Antibody mutations at the interface with PemK

The target is the growth inhibitor PemK from Alphaproteobacteria.

Target sequence: MLYYPRPGEILICRYDEVVIEPEMRKARPALVVGPRLRRRGRLVTIVPLSTTDPEPPKAYHCRIALAEPLPLPFDSPVMWAKCDLVSSVSLDRLDRFKLPRRRGDQGRQWATGRVEPAQLRDVRAAILCGLGLDSLTKWL

Starting antibody Fv, numbered sequentially along each chain: VH: QVQLQQWGAGLLKPSETLSLTCAVYGGSISGYLWSWIRQPPGKGLEWIGEIYEKRYRRYNPSLKSRVTMSVDTSKNQFSLKVSSVTAADTAVYFCARHAKGKNFLAVWGKGTTVTVSS VL: QSVLTQPPSASGTPGQRVSISCSGSSSNIGFYPVWWYQQLPGTAPKLLIFDNDERPSGVPDRFSGSKSGTSASLAISGLRSEDEADYYCAAQDNSLGKTVFGTGTKVTVL

Folding the sequences together gives this model.
């Protein structure tokens, strides 16, 4: 990453090889949910996004309707944040999405996703629920 | 200003397939999430399902086994099919467009009354 | 049960304030934003309030929304005869995995 992402940005996250389901496998969209912390090094706090509906959804899941879908193969207008899988990852695992060549006359090839401030609040509420701290969501 | 015009067969026999179409005027069907909602006589609203272009569909779990939605980008239209209808499927059916990046329905069609004979 | 519950009716005289409650749960109103629809007789629902308290362009400011905990409220100040309609709250529900609508409130202008 050429920069430190801000809370509310959606980036592609490269996970190490995952041998056991339901752990995350390969590259997946991730929402940045934590700020840059001083002297923490190159770590970013994220939650993974999925196009797969939870059945049933739980308090630690959050439905996000995107104004602009992410690039293929993640081009769903609806994503689910799996906030029970909140984690800190190396900034080196994160990258922007590669766009099709149809962007602009210079073929701009990179983008990030973004959620609205209210959606980020909902995701943080789901993180609290995943931590057993659902009584604290009213102060968000 | 986007407008939705909807049509389809209004009178069905039990076990037939309900088929409705919604046409989009003053805007594009591409880039938006679209829903069907129904309202039985004298009752409240029930969400049926949502569709985005050719790759995303999600249906009300209680109806999922009988519902199919499709989009035709070239005609700027999307459609609803409900198989094996019964009298319980009698309702006014509405198509609607979601607001971008929101979980709410911003623009509604005028409704199509569907009656399933007993 | 997980249905958003509204009073079946509410009434007032012109100029009065009418409030409509919407009772939900932690899986819907306690989690997701609430929106409200007005349905005039014989017509389709019209968006009235979104994101708990925001008005779309063209909706008069005498309509207002609020949310507290697992409950929401729609207020109509300066009641007018044209406000006679059915009103529905709505929200996403995680337990049911779908959008849910309130039971509806018929507002009568006396």

All structures and binding effects described here are computed predictions, and none has been measured.

The first trial is light-chain Y32W, at a CDR-L1 tyrosine that lies against target R63 and hydrogen bonds to its backbone. Does the mutation improve or worsen predicted binding? It worsens it greatly, and the starting design remains the reference. The mutant cannot be placed reliably on the target, so its contacts are unknown. One plausible reading is that the larger ring system does not fit beside R63.

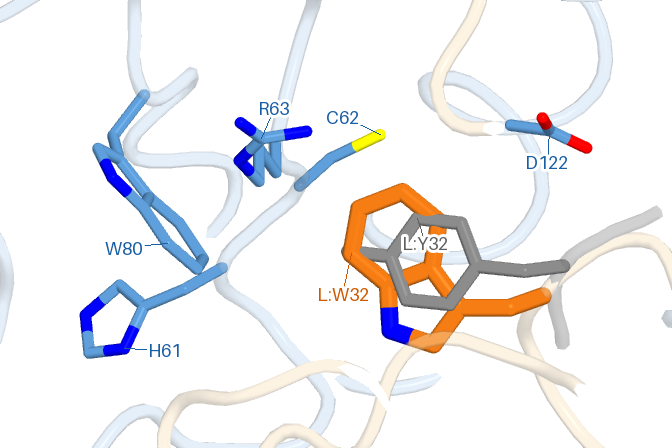
Light-chain Y32W, with the old side chain in gray, the new one in orange, and target H61, C62, R63, W80 and D122 in blue. Throughout, dashed lines are the polar contacts of just the one model drawn; the text counts only contacts that most of the models share.

Heavy-chain G101, in CDR-H3, hydrogen bonds through its backbone to target Q119. Is G101I bad news for modelled binding? Yes, very bad news, and the glycine stays. No trustworthy structure of the complex emerges. A branched side chain may crowd the target or prevent a loop shape that glycine adopts easily.

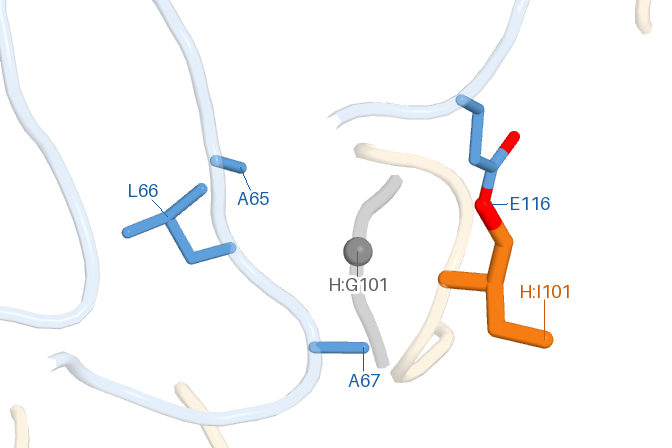
Heavy-chain G101I with target A65, L66, A67 and E116.

Heavy-chain Y52, in CDR-H2, rests against target P69 and P77. What does Y52T do to predicted affinity? It reduces it, so the reference is unchanged. The mutant's position on the target is uncertain. Aromatic rings stack well against proline, and threonine is probably too short to cover the same surface.

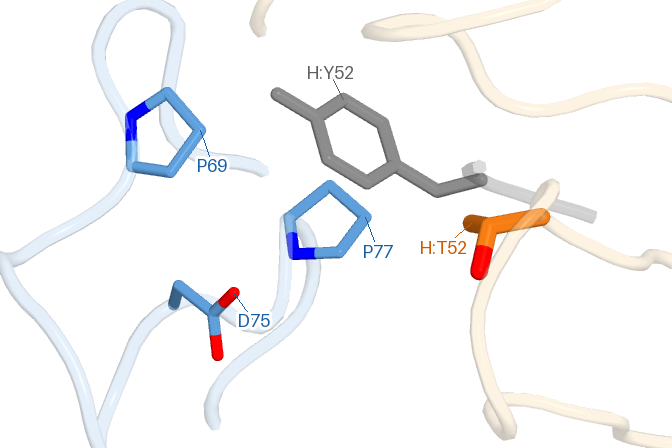
Heavy-chain Y52T with target P69, D75 and P77.

Heavy-chain R58, also in CDR-H2, lies against target D53 and forms a salt bridge with it, but sits close to the positive charge of target R63. Is binding expected to be lost with R58N? No, it is roughly preserved, though without a gain the mutation is not kept. Asparagine only grazes D53. Elsewhere, heavy-chain Y56 gains a hydrogen bond to target D53 and heavy-chain K64 a salt bridge to target E55, while heavy-chain R55 stops packing against target D75. The new bonds and the relief from repulsion may offset what is lost.

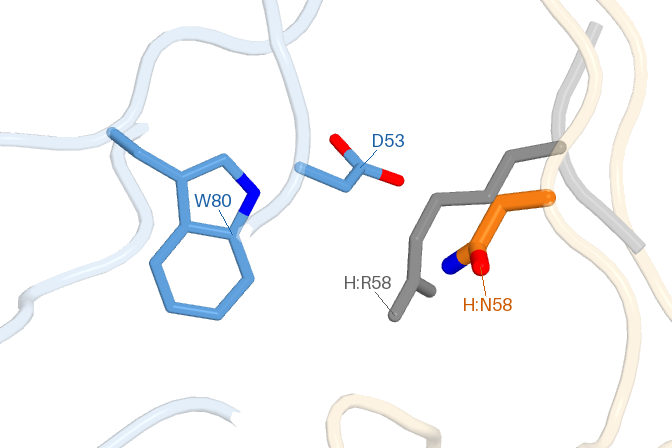
Heavy-chain R58N with target D53 and W80.

Heavy-chain G101D returns to the glycine whose backbone bonds to target Q119. Does it improve or worsen computed binding? It worsens it sharply and is set aside. Again there is no dependable bound structure to inspect. Since a hydrophobic and a charged replacement both do badly, the likeliest inference is that this position needs the small size or backbone freedom of glycine.

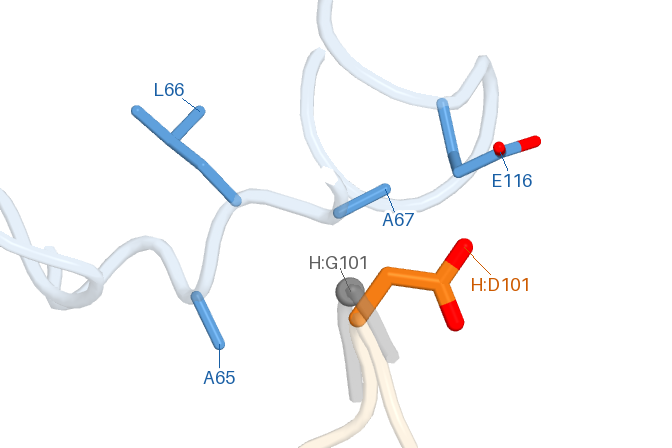
Heavy-chain G101D with target A65, L66, A67 and E116.

Heavy-chain Y56, in CDR-H2, covers target P77 and V78. Is Y56V bad news for predicted binding? No, it is neither good nor bad, and the reference keeps its tyrosine. Valine makes only slight contact with target S76. Heavy-chain R55 also loses its packing against target D75, and light-chain Q92 its hydrogen bond to target R63. The contacts do not explain why these losses cost so little.

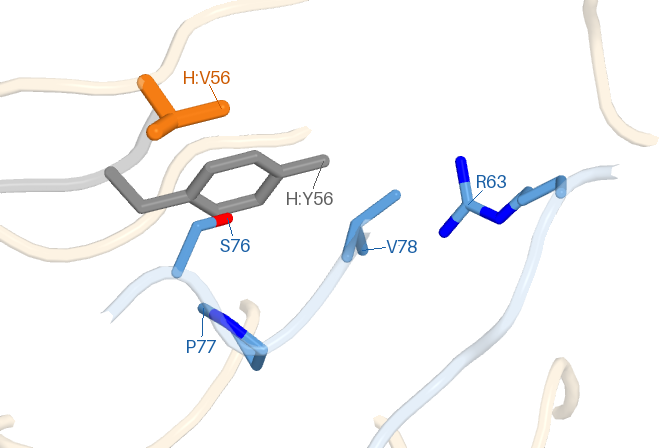
Heavy-chain Y56V with target R63, S76, P77 and V78.

Heavy-chain R58D reverses the charge of the arginine that pairs with target D53 near target R63. What does it do to modelled affinity? It reduces it severely, so arginine is retained. The mutant has no reliable placement, but a negative side chain facing D53 would be expected to repel it. That would explain why neutral asparagine is tolerated here while the similarly sized aspartate is not.

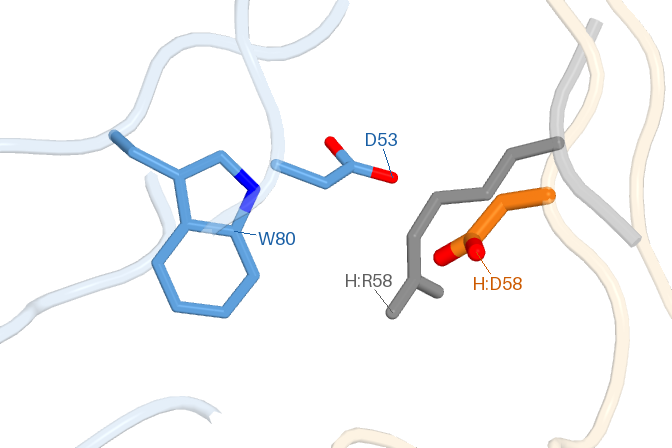
Heavy-chain R58D with target D53 and W80.

Light-chain F31, in CDR-L1, sits against target A59, C62 and A126, where a loop, a strand and a helix meet. Is predicted binding lost with F31L? No, it is gained, and this variant becomes the reference. Leucine keeps the contact with A59, and light-chain P33 now meets target D122, although light-chain Q92 loses its hydrogen bond to target R63. A smaller hydrophobic side chain may suit this nonpolar patch while letting the loop settle closer to the helix.

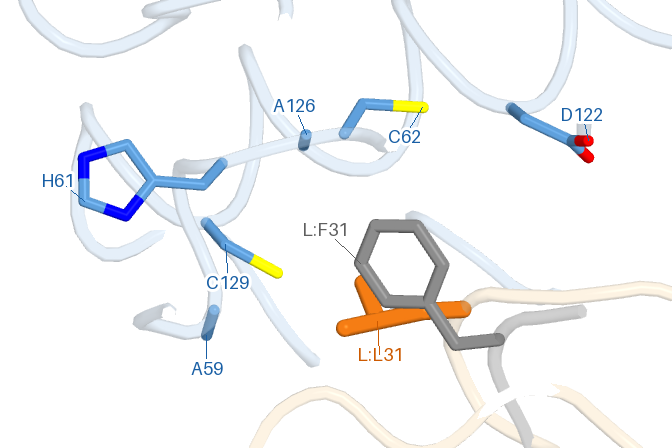
Light-chain F31L with target A59, H61, C62, D122, A126 and C129.

With F31L in place, light-chain P33 in the same loop leans on D122 of the target helix. Does P33S improve or worsen modelled binding? It improves it, and the reference now carries light-chain F31L/P33S. The serine backbone hydrogen bonds to D122. Light-chain Y32 also comes against that aspartate, heavy-chain L33 meets target P77, and heavy-chain Y56 hydrogen bonds to target R63. Proline has no backbone NH, so the gain plausibly comes from offering a donor to an acidic residue.

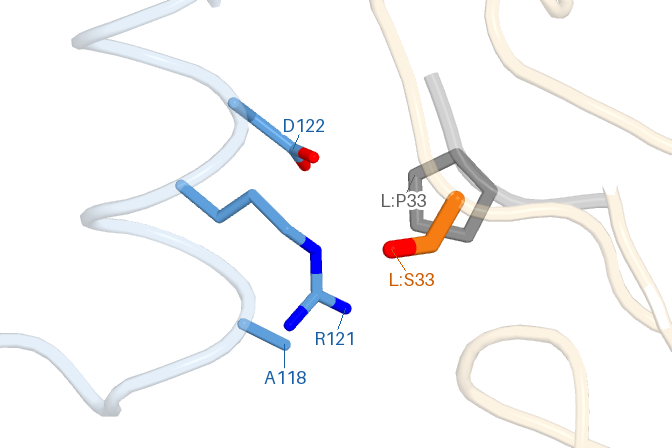
Light-chain P33S with target A118, R121 and D122.

Light-chain Q92, in CDR-L3, lies alongside target R63. Is Q92Y bad news for computed binding? No, it makes little difference either way and is not carried forward. Tyrosine keeps the R63 contact and reaches target W80, while heavy-chain R58 gains packing against target D53 and is no longer close to the charge of R63. These changes look favorable, so the contacts alone do not account for the flat result.

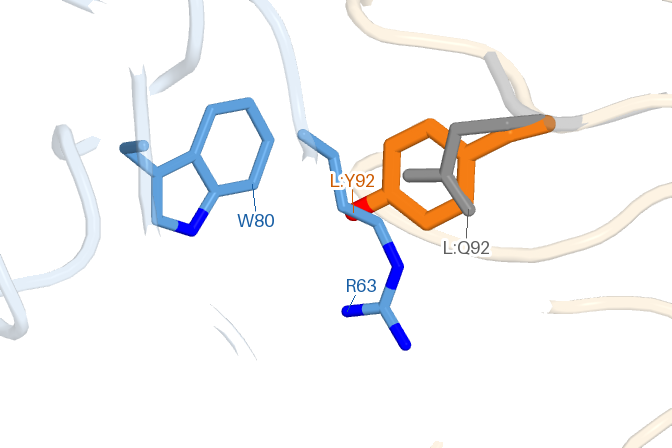
Light-chain Q92Y with target R63 and W80.

In the reference, light-chain Y32 touches target C62, R63 and D122 and hydrogen bonds to the R63 backbone. What does Y32N do to predicted affinity? It raises it, making light-chain F31L/Y32N/P33S the reference. Asparagine itself only brushes C62 and D122, but its surroundings shift. Heavy-chain R58 gains packing against target W80, heavy-chain N103 does so against target R63, and light-chain N94 bonds to the backbone of target A59. Lost are the contacts of heavy-chain L33 with target P77 and light-chain N94 with target P57, along with the hydrogen bond from heavy-chain Y56 to target R63. Taken with the poor result for tryptophan in the starting design, this suggests that less bulk here lets neighboring loops seat better.

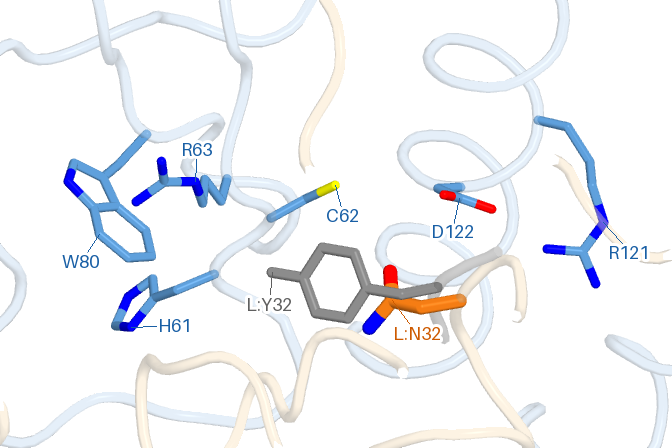
Light-chain Y32N with target H61, C62, R63, W80, R121 and D122.

Heavy-chain Y56N puts a small polar residue in place of the tyrosine covering target P77 and V78. Is modelled binding lost? No, it is about the same, and the reference stands. Asparagine skims target D75, S76 and P77. Heavy-chain R58 trades its contact with target W80 for one with V78, and the backbone of heavy-chain G101 regains its bond to target Q119. Since valine is also tolerated, the ring appears dispensable, perhaps because its neighbors can adjust.

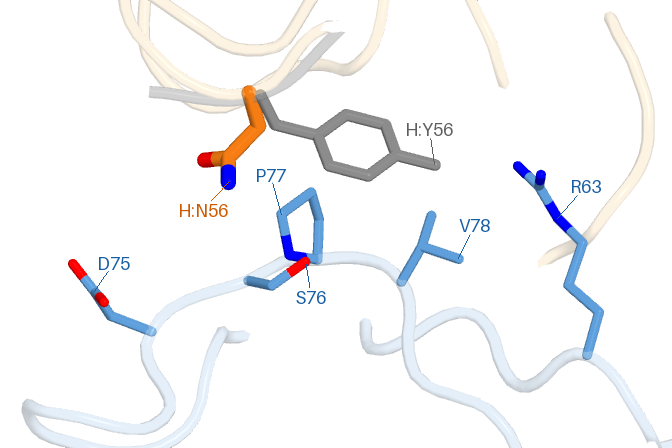
Heavy-chain Y56N with target R63, D75, S76, P77 and V78.

Heavy-chain R55, in CDR-H2, rests on target D75, forms a salt bridge with it and hydrogen bonds to its backbone. Does R55K improve or worsen predicted binding? Neither; it looks neutral, and arginine stays. Lysine preserves the packing and the salt bridge but not the backbone bond, while heavy-chain G101 picks up its bond to target Q119. Either positive side chain seems able to partner the aspartate.

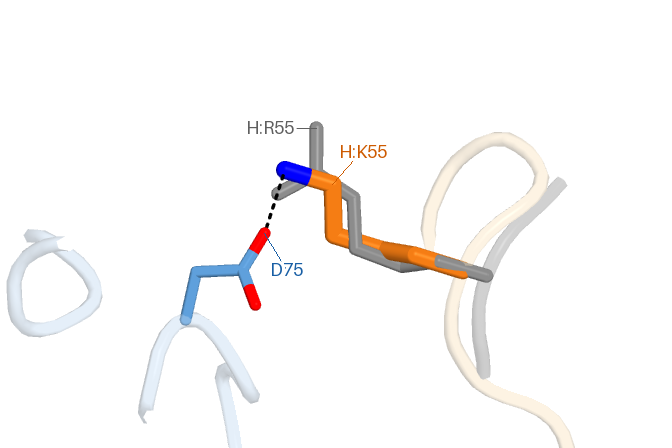
Heavy-chain R55K with target D75.

Light-chain G97, in CDR-L3, is only just in contact with target P57 and W80. Is G97W bad news for computed binding? Yes, it is, and the mutation is dropped. Tryptophan spreads over target D53, P54, P57 and W80. In addition, heavy-chain G101 bonds to target Q119, light-chain S33 bonds to target R121, and light-chain N94 meets target H61. These added contacts do not explain the decline. Strain in the loop or burial of the charged D53 might outweigh them.

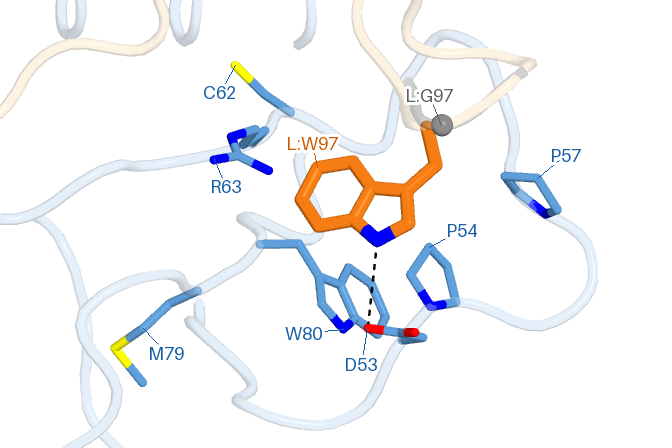
Light-chain G97W with nearby target residues, including D53, P54, P57 and W80.

The best design overall carries light-chain F31L/Y32N/P33S, all in CDR-L1, with the heavy chain unchanged. It is predicted to bind far better than the start, and its interface is modelled with confidence.

Its sequence is: VH: QVQLQQWGAGLLKPSETLSLTCAVYGGSISGYLWSWIRQPPGKGLEWIGEIYEKRYRRYNPSLKSRVTMSVDTSKNQFSLKVSSVTAADTAVYFCARHAKGKNFLAVWGKGTTVTVSS VL: QSVLTQPPSASGTPGQRVSISCSGSSSNIGLNSVWWYQQLPGTAPKLLIFDNDERPSGVPDRFSGSKSGTSASLAISGLRSEDEADYYCAAQDNSLGKTVFGTGTKVTVL

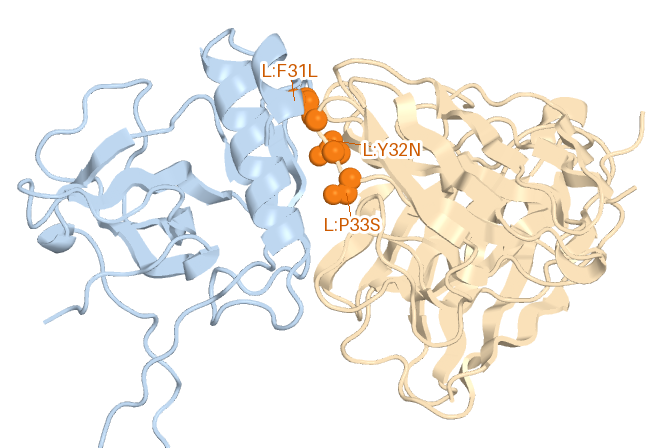
The whole final complex, with the target in pale blue, the antibody in pale orange, and the side chains of light-chain F31L/Y32N/P33S as orange spheres.

What, then, does this target want from a binder? In the light chain, the predictions favor a trim CDR-L1. Hydrophobic L31 fits against target A59, A125 and C129, small polar N32 takes up little room, and S33 offers both backbone and side-chain hydrogen bonds to target D122.

In the heavy chain, they favor an aromatic ring at position 52 against target P69 and P77, and glycine at 101. Arginine or lysine serves at 55 opposite target D75, and arginine or neutral asparagine at 58 opposite target D53. The final model also has heavy-chain E50 and N103 holding target R63, and heavy-chain K100 and K102 pairing with target E68 and E116, although no trial tests these residues. Heavy-chain 56 and light-chain 92 tolerate the replacements tried without benefiting from them.

The predictions argue against tryptophan at light-chain 32 or 97, a negative charge at heavy-chain 58, a short side chain at heavy-chain 52, and replacing heavy-chain G101. On this surface, a side chain that touches more of the target does not necessarily give better predicted binding.